Biochemist: A methionine sits on a helix at this site, with a leucine, lysines and a loop phenylalanine nearby. The target is cellular retinoic acid-binding protein 1 from Clupeocephala, and its partner is a 71-residue minibinder.

Target sequence: MTFNGTWKVDRNDNYDKFMEQMGVNIMKRKLAEHDNLKVTIEQTGDQFQIKESSTFRTKDIDFTLGVPFDYSLADGTEVSGTWEMEGDLLKGKFTRKDNSKVLTTTRALVGGELVQSYNYEGVDAKRIFKKQTRWAQRCPA

Starting binder: QNPNELSPEHKRIKEEKLAVMYALLKKYPDDPEIQSMVNFMIELFYIADAKNFDIFIFLYYEMLEIIKAKQ

Structure prediction before any mutation:
Amino acid sequence: MTFNGTWKVDRNDNYDKFMEQMGVNIMKRKLAEHDNLKVTIEQTGDQFQIKESSTFRTKDIDFTLGVPFDYSLADGTEVSGTWEMEGDLLKGKFTRKDNSKVLTTTRALVGGELVQSYNYEGVDAKRIFKKQTRWAQRCPA
Amino acid sequence: QNPNELSPEHKRIKEEKLAVMYALLKKYPDDPEIQSMVNFMIELFYIADAKNFDIFIFLYYEMLEIIKAKQ
């Protein structure tokens, strides 16, 4: 299994509570629950190119494993951090510029789904993505 | 030319809802939560396109319900 492909958010677990812990206002949280987020991942070695696409914006992200970079979260929170591989698990550790607190996140392939997990100040959440196919209901193997 | 451009009907609805939102800012000048919610929704409506319009309209009505509940 590879992270490469286009992945569309299918379901969230505790994501509203995680966003609330992060200080995200209620209207931004409601928008995020309806964002129809897609991520297109292209990994070549240690280089990642990720396109995040929602119903209102698209964002391109490039990073190298182990190399710190700056990133603006969907709610505008500025962070700096790194992604690392630990076995098959992609682990992200990011520090918020506004308060120096740490957000951790992971990406894992579980049963053909992409599971992105989050932890902030002890609140855990997940966003589970399904691989998008061009032939919605009929995808020959 | 732009497949994401709002239809004339959606543009009319957008203008109508923006007028309501500006009126809400004036009606509740001392409520920072209402000011924050309404201003955020105004920003969303300014970037609205055909792909996100229905979601933004849904959120607009969610905002109205929250404001009602504060009364």
């Amino acid at each position: 299994m590879t992270f490469n492909g286009t992945w569309k958010v299918d379901r969230n677990d505790n994501y509203d509570k995680f966003m609330e812990q992060m200080g995200v206002n209620i209207m931004k949280r409601k928008l995020a629950e309806h964002d129809n987020l897609k991520v297109t991942i292209e990994q070549t070695g240690d280089q990642f190119q990720i396109k995040e696409s929602s119903t209102f914006r698209t964002k391109d992200i490039d990073f190298t494993l182990g190399v710190p970079f700056d990133y603006s979260l969907a709610d505008g929170t500025e962070v700096s951090g790194t992604w690392e591989m630990e076995g098959d698990l992609l682990k992200g550790k990011f520090t918020r510029k506004d308060n120096s607190k740490v957000l951790t996140t992971t990406r894992a392939l579980v049963g053909g789904e992409l599971v992105q997990s989050y932890n902030y100040e002890g609140v855990d959440a997940k966003r589970i993505f399904k691989k998008q196919t061009r032939w919605a209901q009929r995808c020959p193997a | 030319q732009n497949p994401n451009e709002l239809s004339p009907e959606h543009k009319r609805i957008k203008e109508e809802k923006l007028a309501v939102m500006y009126a809400l800012l004036k009606k509740y000048p001392d409520d920072p939560e209402i000011q924050s919610m309404v201003n955020f929704m105004i920003e969303l409506f300014y970037i609205a396109d055909a792909k996100n319009f229905d979601i933004f309209i849904f959120l607009y009505y969610e905002m109205l319900e929250i404001i009602k509940a504060k009364q």

How do they meet?

Structural biologist: All structures and binding effects here are computed, and none of these binders has been made or assayed. That methionine, target M27, is surrounded by M37, F40 and M41 from the binder's second helix and L59 and M63 from its third. Every substitution is in the binder, and each mutant is compared with the reference, meaning the best design so far.

Biochemist: What happens with M63→H, where the methionine rests against target M27?

Structural biologist: Predicted binding is much weaker. The mutant cannot be placed reliably on the target, so its contacts are unknown. A rigid, polar imidazole is probably a poor replacement for a flexible, nonpolar chain beside that methionine.

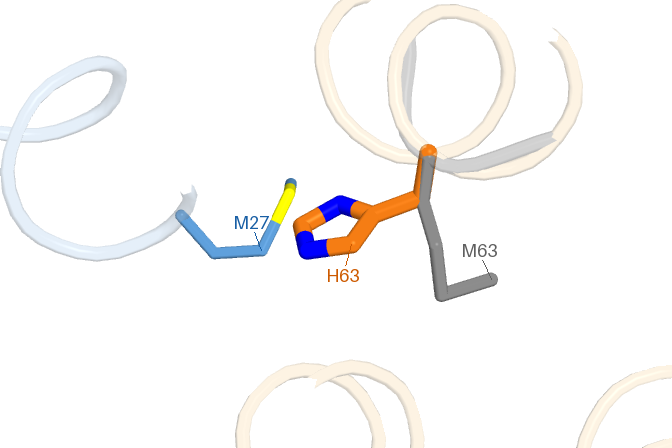
M63→H overlaid on the reference pose near target M27, with the old side chain gray, the new one orange and the target blue. The close-ups each come from a single predicted structure, whose polar contacts are dashed; the text goes by what most predictions agree on, which may be fewer bonds.

Biochemist: Binder F56, in helix 3, touches the target's own F56. What about F56→L?

Structural biologist: It is predicted to be advantageous, and this mutant becomes the reference. Leucine still meets target F56, so the contacts alone don't explain the gain. The smaller side chain may fit more comfortably against the loop.

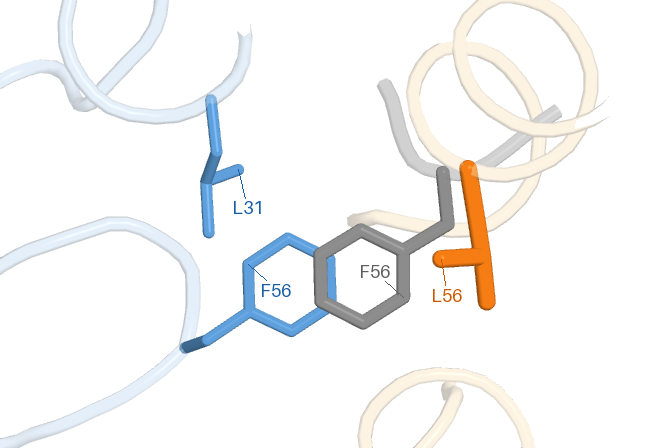
Binder F56→L beside target L31 and F56.

Biochemist: Binder E62, also in helix 3, forms a salt bridge with target K30. How does E62→R fare?

Structural biologist: Predicted binding is weaker. Arginine still lies against the lysine, but the salt bridge is gone. The likely cost is placing a positive charge beside another where opposite charges had paired.

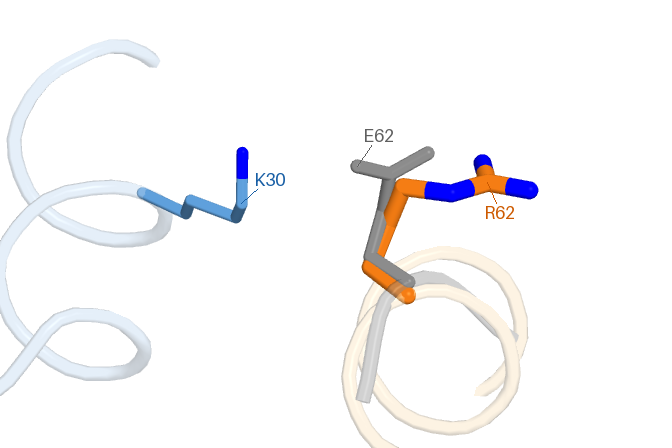
E62→R next to target K30.

Biochemist: Suppose N52→V comes with E62→D. In the reference, that helix 3 asparagine touches target F56 and the glutamate pairs with target K30.

Structural biologist: Together they are predicted to be damaging. Valine reaches target T55 as well as F56, and aspartate keeps the salt bridge. Either losing the amide or shortening the acid could be responsible, and this mutant cannot separate them.

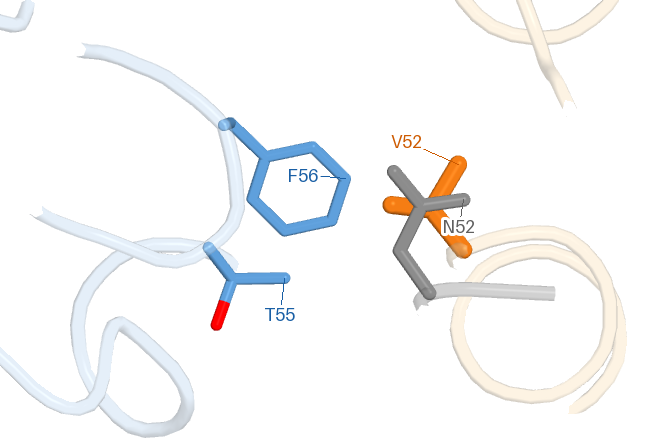
N52→V with target T55 and F56.

Biochemist: And S36→N with L56→M? The helix 2 serine hydrogen-bonds to target N25, while the leucine sits against target F56.

Structural biologist: For this pair, predicted binding is weaker. Methionine stays on target F56, but the new asparagine finds no lasting partner. The missing hydrogen bond is a plausible cause, though the methionine may contribute too.

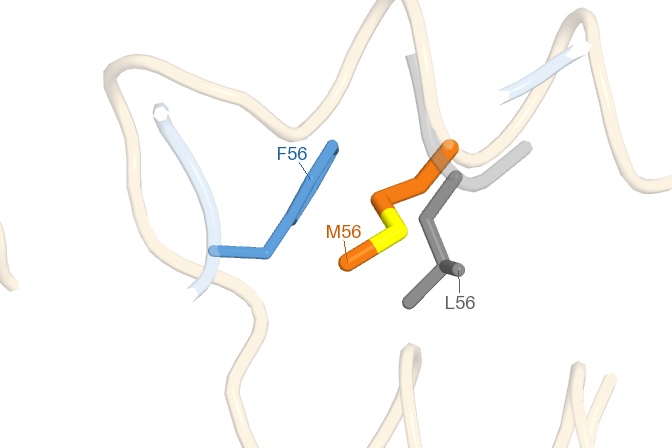
Binder L56→M against target F56.

Biochemist: Binder L59 nestles among target M27, K30 and L31. What if L59→E accompanies E62→D at the salt bridge to target K30?

Structural biologist: The combination is predicted to be damaging. Binder E59 retains only target L31, while D62 still bridges to the lysine. Elsewhere, binder E43 gains a salt bridge to target R57, binder I47 touches that arginine, and binder N52 hydrogen-bonds to the target T55 backbone. A charge in the nonpolar patch may outweigh those additions, but neither substitution is isolated.

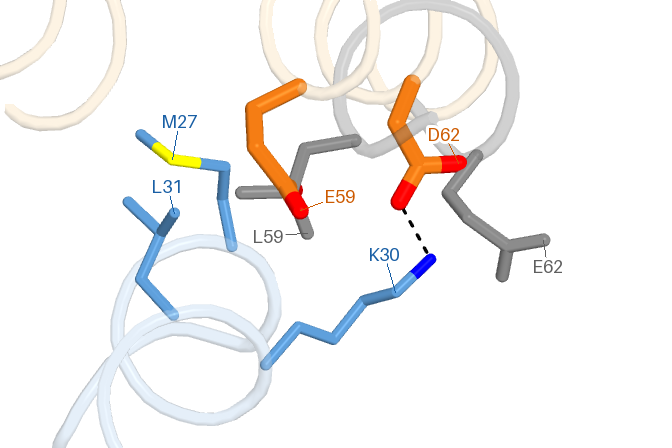
L59→E and E62→D among target M27, K30 and L31.

Biochemist: In the reference, binder I55 on helix 3 contacts target H34. What does I55→L do?

Structural biologist: Predicted binding is stronger, so L55 joins L56 in the reference. Leucine keeps target H34 and also reaches T55. Moving the branch away from the backbone may improve the fit, and leucine generally suits a helix better.

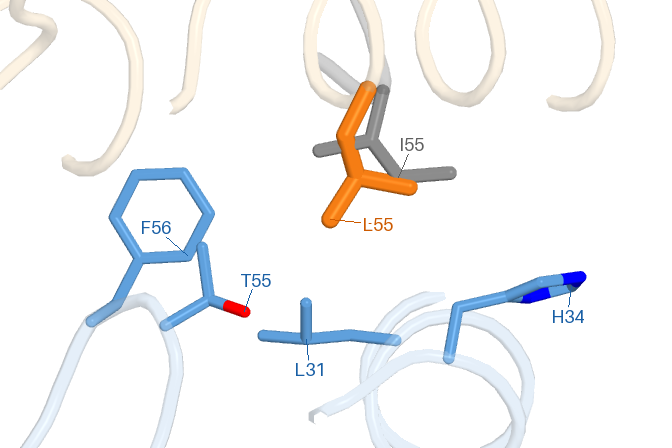
I55→L with target L31, H34, T55 and F56.

Biochemist: What about N52→W, putting a large ring where asparagine meets target F56?

Structural biologist: That is predicted to be damaging. Tryptophan touches target T55 and F56, but its neighbors rearrange: binder L44 trades target F56 for L31, binder I47 leaves target F56, and binder L55 leaves target T55. The bulky indole may disturb how the loop is held.

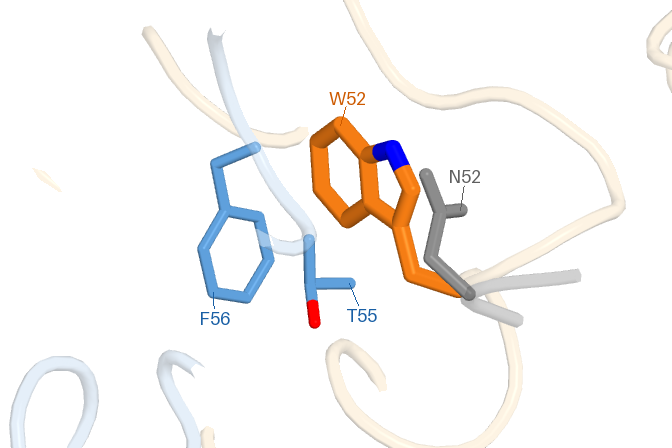
N52→W beside target T55 and F56.

Biochemist: Take I47→Q in helix 2 with F58→Y in helix 3. The old residues touch target F56 and H34, respectively.

Structural biologist: Predicted binding is stronger, and both are carried into the reference. Each keeps its partner. Binder S36 gains a backbone hydrogen bond to target N25 and binder L44 picks up target L31, while binder L55 loses target H34. More polar groups may suit these edges of the interface, although this mutant alone gives neither substitution the credit.

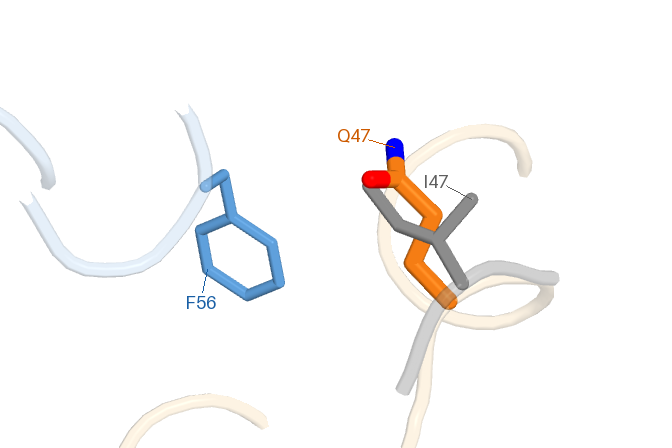
I47→Q near target F56.

Biochemist: Binder N52 still leans on target F56. How does N52→L compare?

Structural biologist: It is predicted to be severely damaging. Leucine contacts target T55 and F56, but binder Q47 loses target F56, binder L55 shifts from target T55 to H34, and the backbone hydrogen bond of binder S36 disappears. As with tryptophan, extra contact here seems to come at the neighbors' expense.

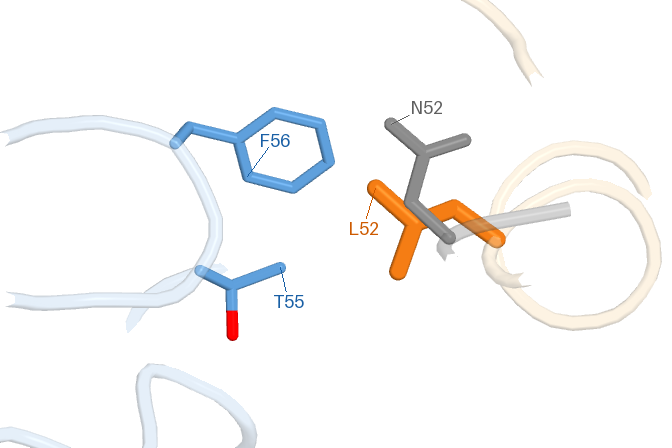
N52→L alongside target T55 and F56.

Biochemist: What if Q47→I restores isoleucine against target F56 while binder Y58 stays?

Structural biologist: Then predicted binding is weaker, which isolates glutamine as the preferred residue in this background. Isoleucine also touches target F56, binder L55 regains target H34, and binder S36 loses its backbone hydrogen bond. Perhaps glutamine can lie along the ring while offering a polar tip to water.

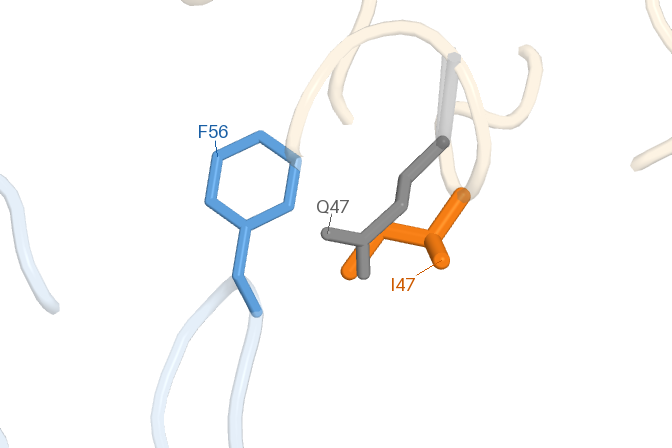
Q47→I next to target F56.

Biochemist: Binder L44, on helix 2, spans target L31 and F56. What follows from L44→F?

Structural biologist: Predicted binding is far weaker. Phenylalanine has the same partners, and only the backbone hydrogen bond of binder S36 is lost, which hardly explains so large an effect. The space between the target's helix and loop may be too tight for the ring.

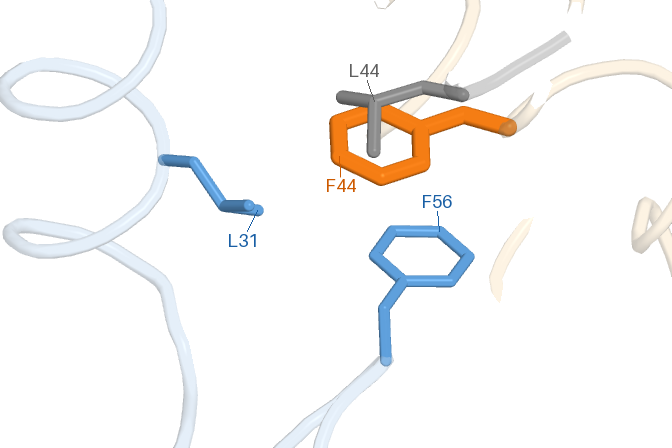
L44→F with target L31 and F56.

Biochemist: And N52→T, which keeps a small polar residue where asparagine touches target F56?

Structural biologist: Threonine is predicted to be damaging as well. It holds that contact, but binder L55 moves from target T55 to H34 and binder S36 loses its backbone hydrogen bond. Polarity alone appears insufficient, so asparagine's particular shape and amide may matter.

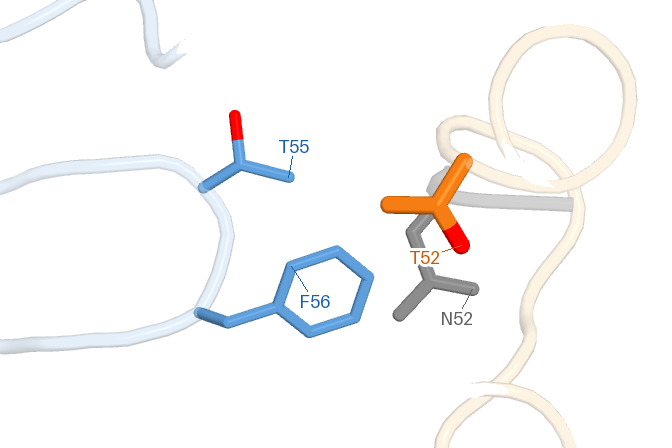
N52→T near target T55 and F56.

Biochemist: Binder M37 covers target I26 and M27. What is the effect of M37→V?

Structural biologist: It is predicted to be tolerated, with binding about level, so the reference stands. Valine keeps target M27 but gives up I26, suggesting that the longer reach is dispensable. The backbone hydrogen bond of binder S36 goes here too, a reason not to blame other outcomes on that bond alone.

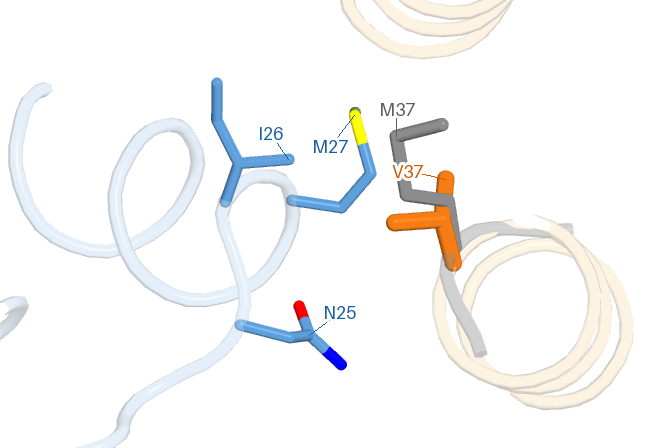
M37→V beside target N25, I26 and M27.

Biochemist: Binder Y22, in helix 1, has no persistent contact with the target. What about Y22→K?

Structural biologist: Predicted binding is essentially unchanged, and the reference keeps tyrosine. Lysine doesn't engage the target either, although binder S36 again loses its backbone hydrogen bond. This position is probably too far from the interface to matter much.

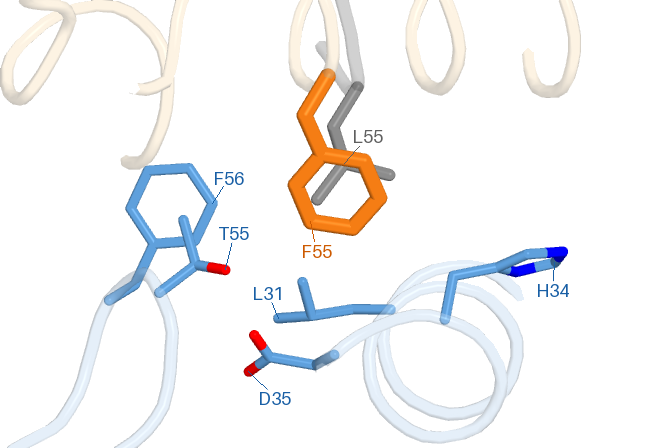
Y22→K, with no target residue close enough to be drawn.

Biochemist: Binder L55 currently rests on target T55. How does L55→F turn out?

Structural biologist: With phenylalanine, predicted binding is weaker. The ring touches target L31, H34, T55 and F56, yet binder L44 loses target L31 and binder S36 loses its backbone hydrogen bond. It may be intruding on a neighbor's space, since touching more residues need not mean fitting better.

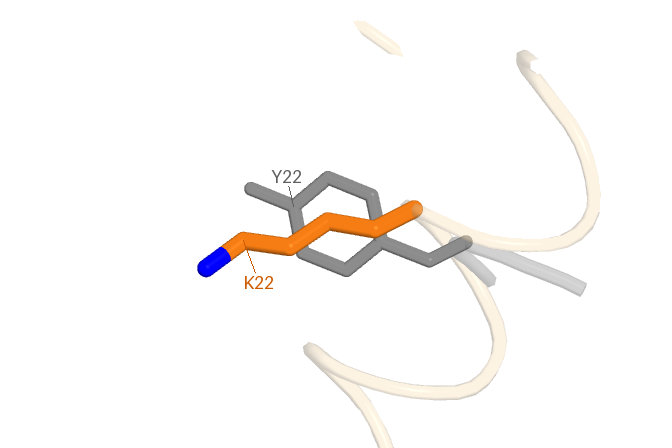
L55→F among target L31, H34, D35, T55 and F56.

Biochemist: Binder F40 lies across target M27, K28 and L31. What does F40→E bring?

Structural biologist: The substitution is predicted to be damaging. Glutamate touches target N25, M27 and K28, forming a salt bridge with that lysine, but leaves target L31, which binder L55 now reaches. Binder E62 also loses its close packing against target K30. The new charge pair apparently cannot replace a broad nonpolar face.

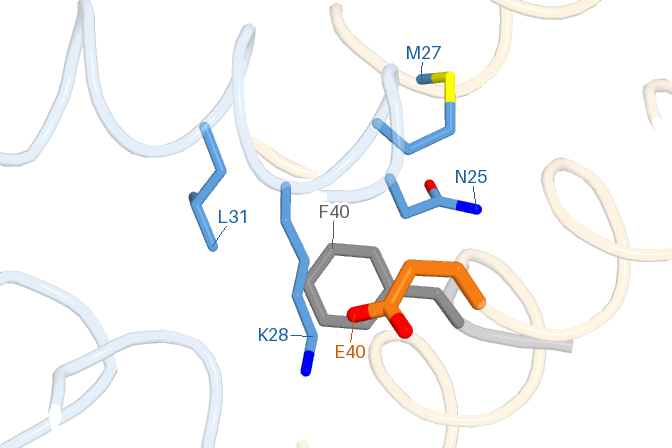
F40→E with target N25, M27, K28 and L31.

Biochemist: What about E62→Y, replacing the glutamate that lies along target K30 and pairs with its charge?

Structural biologist: Predicted binding is weaker. Tyrosine contacts target M27 and K30 without a salt bridge. Binder I66 slips off that lysine, binder S36 loses its backbone hydrogen bond, and binder L55 gains target H34. Together with the arginine mutant, this suggests that the negative charge matters.

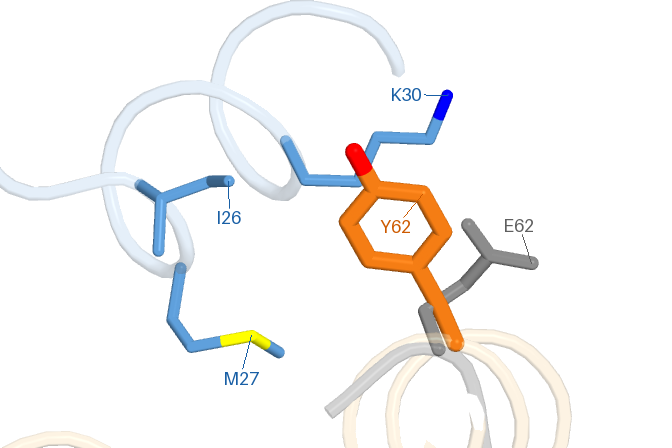
E62→Y near target I26, M27 and K30.

Biochemist: Which design comes out best overall?

Structural biologist: The one carrying I47→Q, I55→L, F56→L and F58→Y. Its predicted binding is much stronger than the starting binder's, and its interface is modelled with confidence.

Final binder: QNPNELSPEHKRIKEEKLAVMYALLKKYPDDPEIQSMVNFMIELFYQADAKNFDLLIYLYYEMLEIIKAKQ

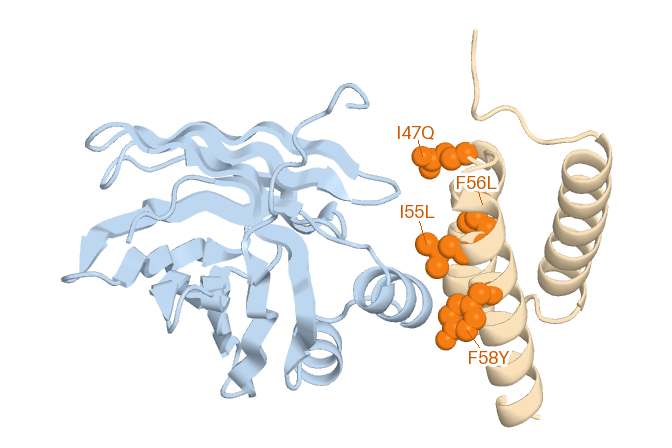
The whole final complex, with the target pale blue, the binder pale orange and the side chains that differ from the start as orange spheres.

Biochemist: So what does this target want from a binder?

Structural biologist: The predictions favor a nonpolar cover over target M27 and L31, supplied by binder F40, M41, L44, L59 and M63, with either methionine or valine at binder position 37. Around it, they favor binder E62 pairing with target K30 and, less certainly, binder S36 hydrogen-bonding to target N25.

At the target's T55 and F56 loop, they favor leucines at binder positions 44, 55 and 56, flanked by the amides of Q47 and N52. Binder Y58 lies against target H34, though its own benefit is unresolved.

They disfavor polar or charged residues in the nonpolar cover, aromatic rings at binder positions 44, 52, 55 and 56, and giving up binder N52 or the charge of E62. A snug fit that preserves neighboring contacts is expected to serve better than a larger side chain that touches more.